# Antibody Fv design against the Corallococcus YCII-related domain-containing protein

Target (residues unprefixed): MSTDGTYLAVFLSNKMSPRWRAWYAMSDDERRAKDEEGFSALRAWDEKHRDVIVYEGGPLGKTKRTSPDGVADVVNELTVFVVVRAPSHEAAAKLFENHPHFTIFPCDAVDVMPLLSGLPKA

Starting Fv (heavy chain H:, light chain L:, each numbered sequentially): VH: EVQLVESGGGLVQPGGSLRLSCAASGFKLSEYEIHWVRQAPGKGLEWVASIVAEARLISYADSVKGRFTISADTSKNTAYLQMNSLRAEDTAVYYCARADITFLLLPNQPYELLYWGQGTLVTVSS VL: DIQMTQSPSSLSASVGDRVTITCRASQSDILDVAWYQQKPGKAPKLLIYSNDFLRSGVPSRFSGSRSGTDFTLTISSLQPEDFATYYCQQDSDTITFGQGTKVEIK

In silico complex, binder last:
Amino acid sequence: MSTDGTYLAVFLSNKMSPRWRAWYAMSDDERRAKDEEGFSALRAWDEKHRDVIVYEGGPLGKTKRTSPDGVADVVNELTVFVVVRAPSHEAAAKLFENHPHFTIFPCDAVDVMPLLSGLPKA
Amino acid sequence: EVQLVESGGGLVQPGGSLRLSCAASGFKLSEYEIHWVRQAPGKGLEWVASIVAEARLISYADSVKGRFTISADTSKNTAYLQMNSLRAEDTAVYYCARADITFLLLPNQPYELLYWGQGTLVTVSS
Amino acid sequence: DIQMTQSPSSLSASVGDRVTITCRASQSDILDVAWYQQKPGKAPKLLIYSNDFLRSGVPSRFSGSRSGTDFTLTISSLQPEDFATYYCQQDSDTITFGQGTKVEIK
């Protein structure tokens, strides 16, 4: 019997994507209605899956990138994260099918990756 | 209907203080990025500060850092800008504005400012 | 920090003219730009999201485009109500506005 693992889920959005283009084409009233529906659905999703949410996560703010060239301000597609427990990688990914970020809001994708063991002890 | 209404502007001497208010209606202020943007007479727009109250994220322009404090009272659905050590160059109309999108969707980018208040005039003069 | 250099700073044009306003970003990694219209004594009004997405209710004579670090607002046939000052705004890490372009109707 495999033990439940933990997985990092990171939502991804590209403002130039077709889903974001459709969002910006809506009227202000249509977007307001979507916001209201979406917030309600996000809260319901979180409540429904409370037992498997290991770390609530949340919005990811502005990005600083450290590289051999120093520290720079950059923009990337990483928007929101959560850490979940599931019996398999496939099961973890399936938790996010029909997520309100996709069905109501224009999020482009979610990447789900297992949290692997750390470095061996010294 | 989304509305933002600024208040608290007026005439103040250099070195003085004022507190501006931005009363929001038609949405939960805590769920959106709220900005202060100012415009000196005959000049362009200058971003001043922002707050996401629910996430406790606050940012300031370098020109006001250490002198201005942005805050929010979510029970009153109101944001504030406390302006201390005022200088003549702080003379401007101060606008409150809301981002086009909740921070839950694209929190890693400053977004377009969709709703604006009418502005409140701050005059710093001897 | 990212600077948005807007040109021209002002222009005069006749009703029916094609008007072009340009913003240049100081960095090539800017993803998009918004455009605002401001009439005297009023708050700015958002016209265009993300380079070229027209806000609902904005007349189709307004359009936006990008070429490299140059971002352009075009009014295809200037109308009397288009007398205003126009600002570009970048929305990457921080909010930076161009210095504005005042459009005067002859």

All structures and binding outcomes here are computed, not measured.

## Design 1: H:N108→K + L:D29→E

H:N108, in CDR-H3, hydrogen bonds to L60, N76 and L78, while L:D29, in CDR-L1, grazes D73. Predicted binding is unchanged, so the starting Fv remains the working design. Lysine still bonds to N76 and L78 and trades the L60 bond for packing against G61, perhaps an even exchange. The glutamate makes no lasting contact.

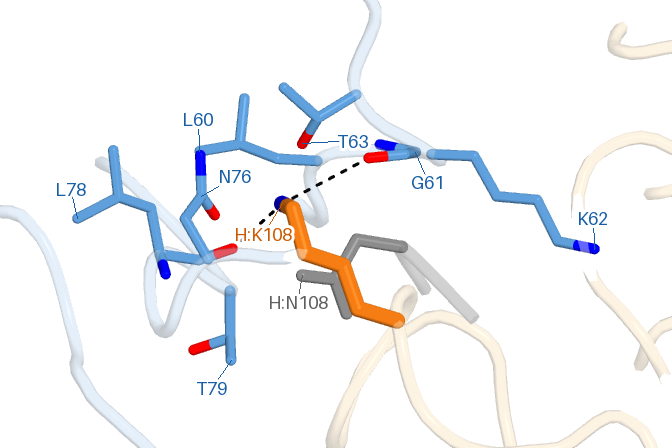
H:N108→K beside L60, G61, N76 and L78, with the old side chain gray, the new one orange and target residues blue. Each close-up shows one of several predicted models, with close polar atoms joined by dashes; the discussion ignores those that don't recur across predictions.

## Design 2: H:E31→Y

In CDR-H1, H:E31 lies against F39 and forms a salt bridge with R43. Predicted binding is improved, and the substitution is kept. Tyrosine also meets F39 and hydrogen bonds to R43. Its ring probably suits the aromatic F39 better than a charged side chain does.

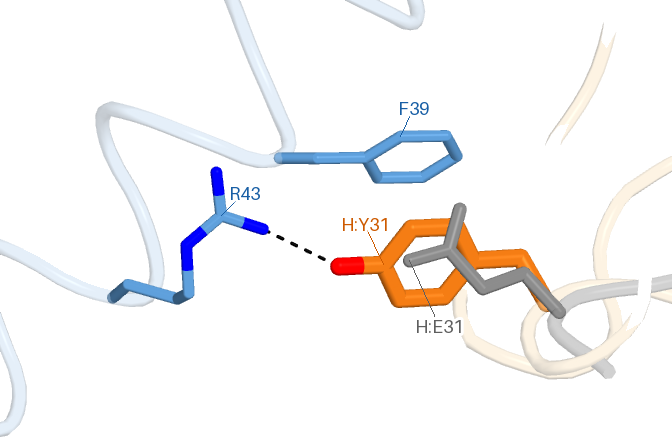
H:E31→Y with target F39 and R43.

## Design 3: H:Y31→A

Alanine replaces the tyrosine that touches F39 and R43. This comes out behind in the prediction, and tyrosine stays. Alanine holds neither partner, presumably because a methyl group cannot reach them.

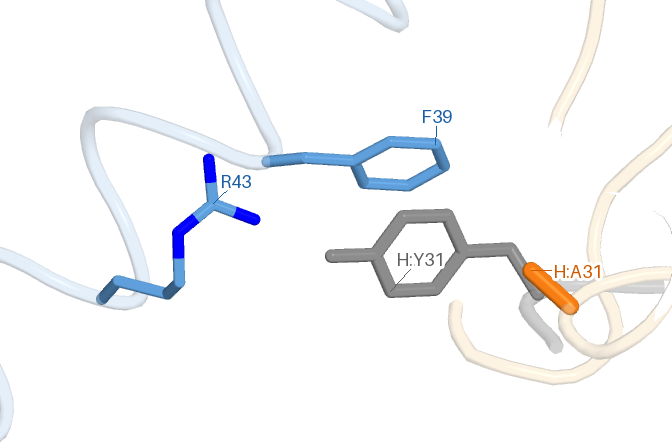
H:Y31→A with target F39 and R43.

## Design 4: H:D100→L

H:D100, in CDR-H3, forms a salt bridge with R31. The substitution is computed to be favorable and joins the working design. Leucine rests against Y24 and R31, and further packing appears between H:Y32 and F39, H:L105 and W23, and H:N108 and G61. The Y24 ring and the aliphatic stem of R31 may reward a nonpolar partner more than a countercharge.

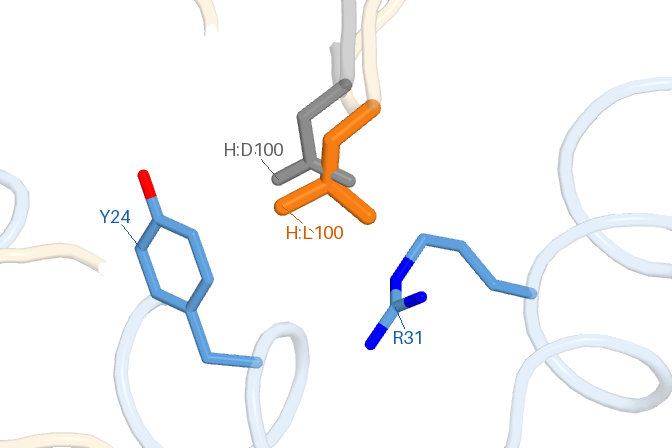
H:D100→L with target Y24 and R31.

## Design 5: H:L106→A + L:D93→S

H:L106, in CDR-H3, touches W20. L:D93, in CDR-L3, sits against the like-charged D73 and bonds to K62 through its backbone. The pair is predicted to be neutral and is not kept.

Alanine contacts P59 and T79, while H:P107 leaves P59 and L60 for W20, suggesting that the loop shifts to compensate. Serine stays against D73 without the repulsion, but the K62 bond is lost.

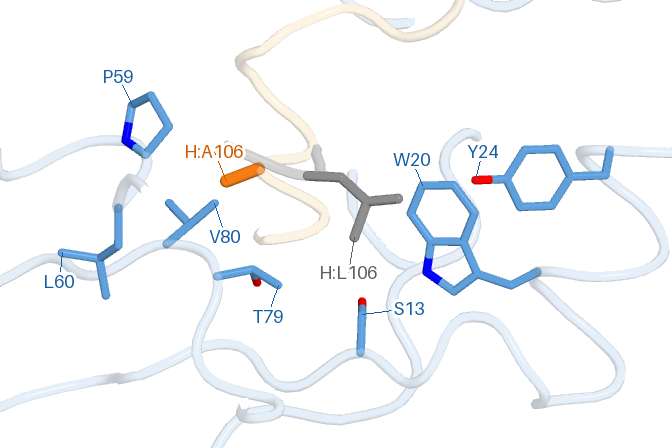
H:L106→A among target W20, P59, L60 and T79.

## Design 6: L:L31→V + L:R55→K

L:L31, in CDR-L1, contacts V75, and L:R55, in CDR-L2, forms a salt bridge with D28. Predicted binding is reduced, so both are discarded. Valine loses steady contact with V75, while lysine keeps the salt bridge, though it lacks arginine's broad hydrogen-bonding group. This design cannot separate the two effects.

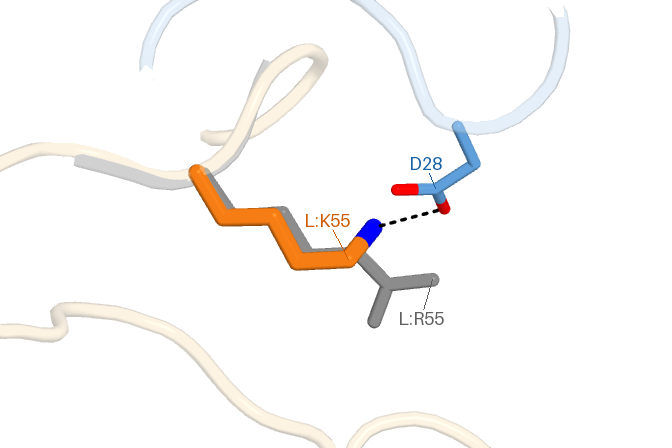
L:R55→K beside target D28.

## Design 7: H:Y31→F

This removes the hydroxyl from the tyrosine that meets F39 and bonds to R43. The substitution is predicted to be tolerated, without gain, and tyrosine remains. Phenylalanine keeps only the F39 contact, which implies that the ring matters more than the hydrogen bond.

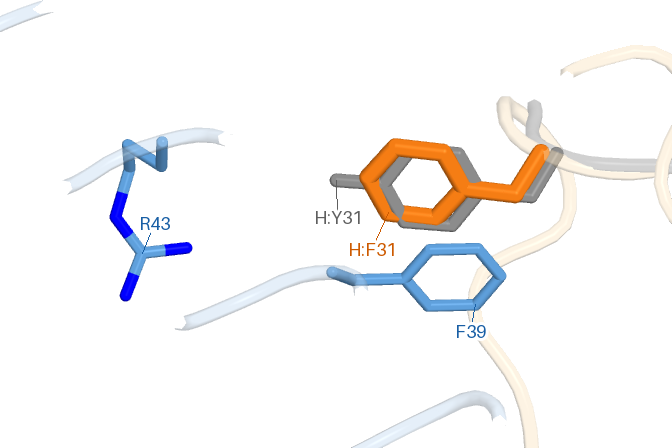
H:Y31→F with target F39 and R43.

## Design 8: H:L114→N

H:L114, late in CDR-H3, leans on D28. Asparagine is predicted to be deleterious and is dropped. It only brushes D28, and the hydrogen bonds from L:Y49 to R31 and L:D93 to K62 disappear. Leucine's nonpolar bulk may help seat the light chain against the target.

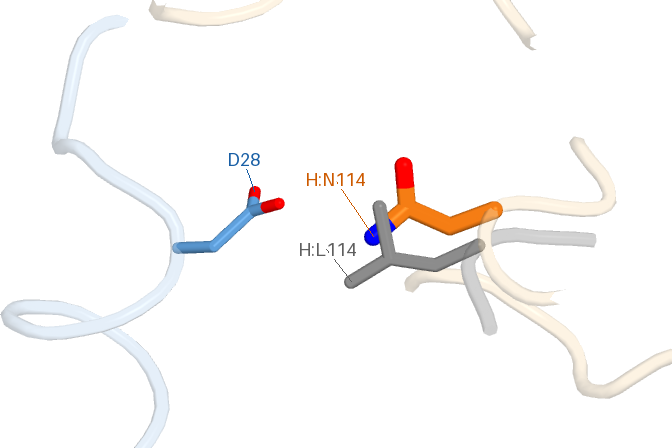
H:L114→N beside target D28.

## Design 9: H:I101→H

H:I101, in CDR-H3, lies against W20 and Y24. The substitution is computed to be unfavorable, and isoleucine stays. Histidine touches and hydrogen bonds to Y24 but gives up W20, and H:Y32 shifts its packing from F39 to D35. A polar bond apparently does not repay the loss of hydrophobic contact across both rings.

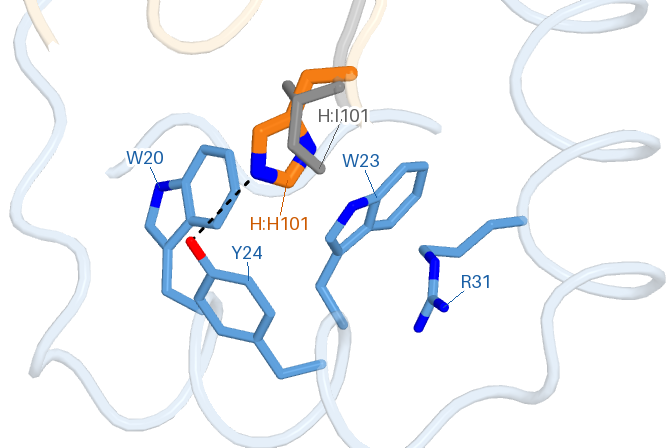
H:I101→H among target W20, W23, Y24 and R31.

## Design 10: H:G26→T

The backbone of H:G26, in CDR-H1, hydrogen bonds to R32. Predicted binding is unchanged, and glycine is retained. Threonine only skims R32, while L:I30 picks up V75. The lost bond seems either minor or offset.

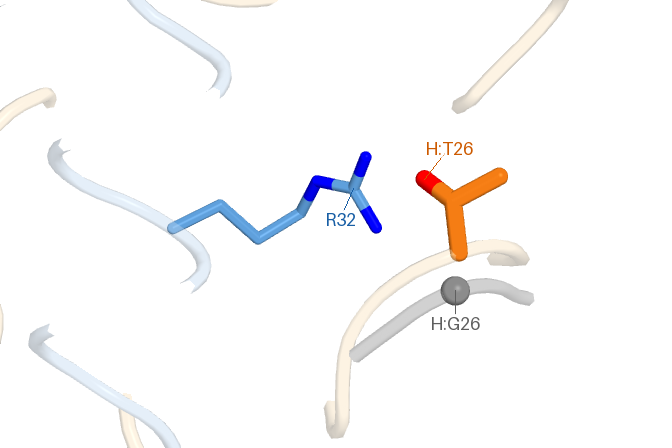
H:G26→T beside target R32.

## Design 11: L:L31→F

Phenylalanine replaces the CDR-L1 leucine that contacts V75. It comes out level in the prediction and is not adopted. The ring finds no stable partner, so this V75 contact looks dispensable. That points tentatively to L:R55→K as the cost in design 6.

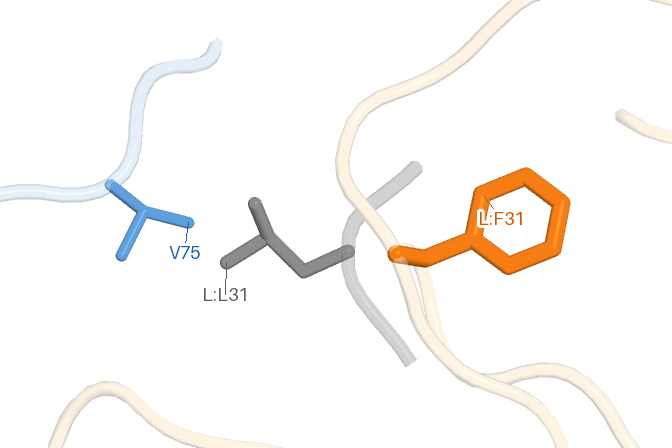
L:L31→F beside target V75.

## Design 12: L:Y49→H + L:S56→G

The framework residue L:Y49 lies against Y24 and hydrogen bonds to both the Y24 backbone and R31. L:S56, in CDR-L2, touches S27. Predicted binding is sharply reduced, and the pair is rejected.

Histidine still touches Y24 but makes neither bond, and glycine loses S27. H:L114 also leaves D28, and L:R55 ends up near the like-charged R31. The network along this helical surface appears to unravel, although neither substitution can be blamed alone.

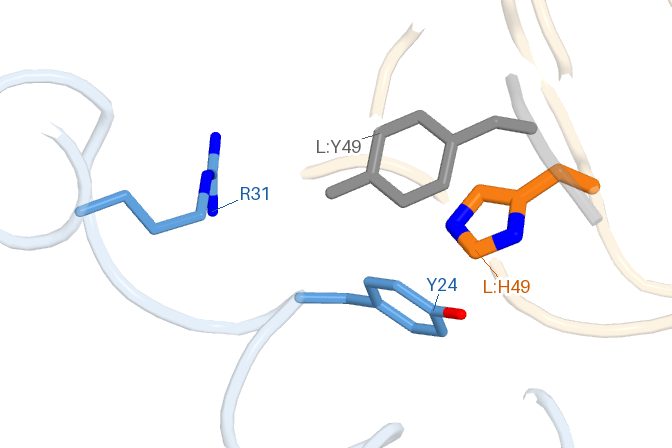
L:Y49→H with target Y24 and R31.

## Design 13: L:Y49→N + L:D93→R

L:Y49 engages Y24 and R31, while L:D93 bonds to K62 and abuts the acidic D73. The pair is predicted to be damaging and is set aside.

Asparagine scarcely reaches Y24. Arginine touches D73 and bonds to its backbone, but forms no salt bridge and loses K62. H:R98 gains a salt bridge with D28, while H:Y31 loses its R43 bond. Removal of L:Y49, shared with design 12, is a plausible cause but is not isolated.

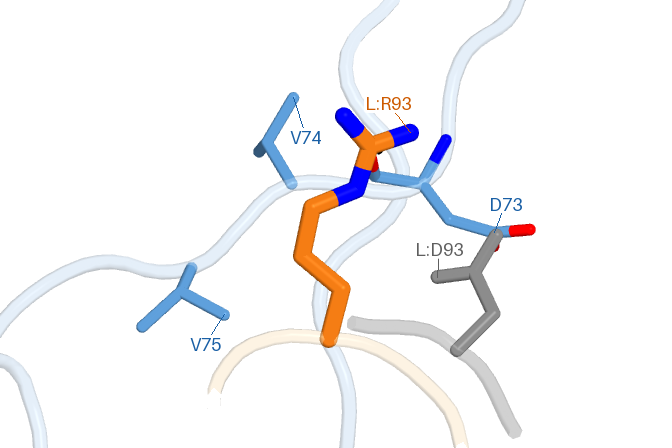
L:D93→R near target D73, V74 and V75, with the old binder overlaid on the new pose.

## Design 14: H:L105→I + H:Q109→W

In CDR-H3, H:L105 nestles among W20, W23 and F105, and H:Q109 touches V75. The pair comes out ahead in the prediction, and both enter the working design.

Isoleucine keeps the same aromatic partners, and tryptophan spans K15 as well as V75, though L:D93 loses its K62 bond. The broad indole may bury more surface, or isoleucine may fit more snugly, so the credit cannot be assigned.

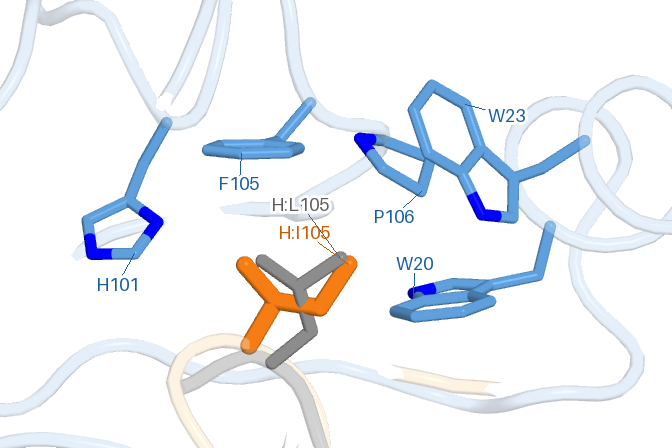
H:L105→I among target W20, W23 and F105.

## Design 15: L:F53→Y

L:F53, in CDR-L2, rests on R21 and Y24. Tyrosine is predicted to be neutral, so phenylalanine stays. The new ring keeps both contacts and adds a hydrogen bond to R21, which may merely replace bonding to water.

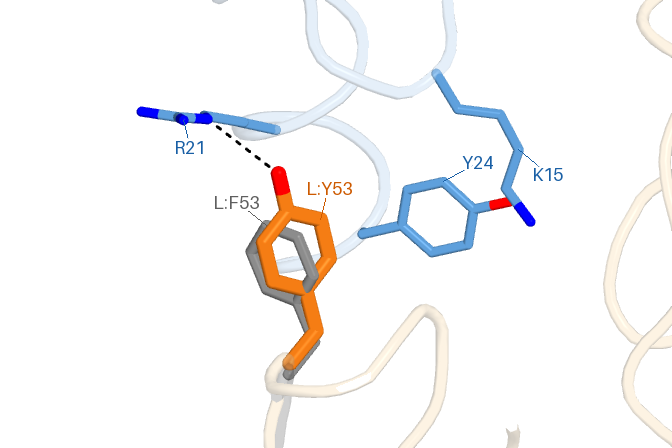
L:F53→Y with target K15, R21 and Y24.

## Design 16: L:L31→E + L:S92→L

L:L31 contacts V75, and the backbone of L:S92, in CDR-L3, bonds to K62. Predicted binding is unchanged, and neither is kept. Glutamate has no persistent contact, while leucine exchanges the K62 bond for packing against D73. Both positions seem permissive, although opposing effects could cancel.

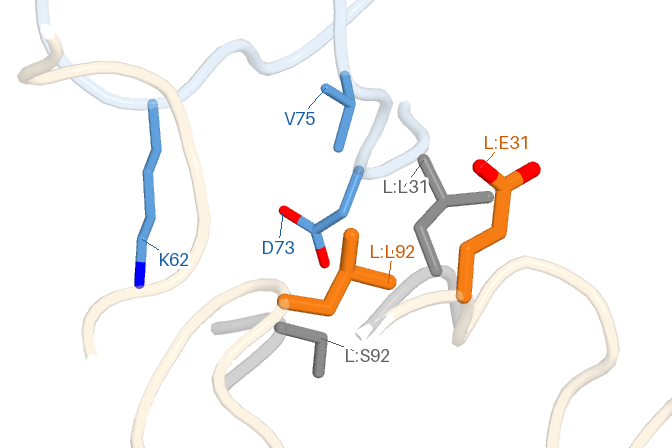
L:L31→E + L:S92→L with target K62, D73 and V75.

## Resulting Fv

The best design carries H:E31→Y + H:D100→L + H:L105→I + H:Q109→W. Its predicted binding is greatly improved over the start, and its interface is modelled with confidence.

Final Fv: VH: EVQLVESGGGLVQPGGSLRLSCAASGFKLSYYEIHWVRQAPGKGLEWVASIVAEARLISYADSVKGRFTISADTSKNTAYLQMNSLRAEDTAVYYCARALITFLILPNWPYELLYWGQGTLVTVSS VL: DIQMTQSPSSLSASVGDRVTITCRASQSDILDVAWYQQKPGKAPKLLIYSNDFLRSGVPSRFSGSRSGTDFTLTISSLQPEDFATYYCQQDSDTITFGQGTKVEIK

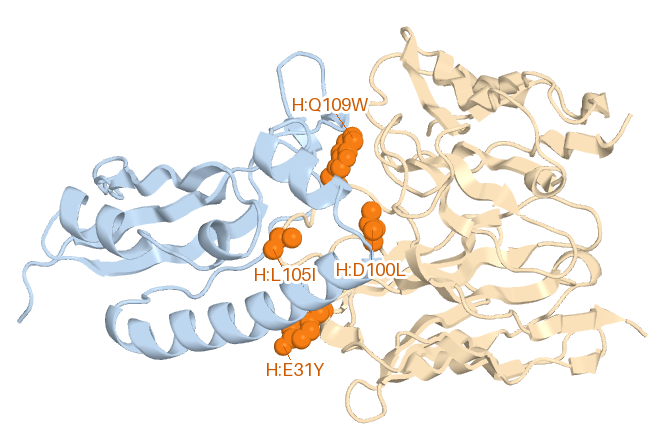
The final complex, with the target pale blue, the binder pale orange and the substituted side chains as orange spheres.

## What this target wants

The predictions favor a hydrophobic CDR-H3 against the target's aromatic residues: leucine at H:100 on Y24, isoleucine at H:101 across W20 and Y24, and a branched aliphatic at H:105 among W20, W23 and F105. Tryptophan at H:109, over K15 and V75, is favored together with H:I105. H:31 calls for an aromatic ring against F39. At both H:31 and H:100, packing outperforms the original salt bridge in the models.

Around Y24, D28 and R31, the predictions favor retaining H:L114 and the hydrogen-bonding ring of L:Y49, along with L:R55 and L:S56, though the evidence for these light-chain positions comes only from paired substitutions. L:31 appears more forgiving, and an extra hydroxyl at L:53 brings no computed gain. The predictions argue against shrinking H:31 to alanine, putting polar side chains at H:101 or H:114, and shortening L:49.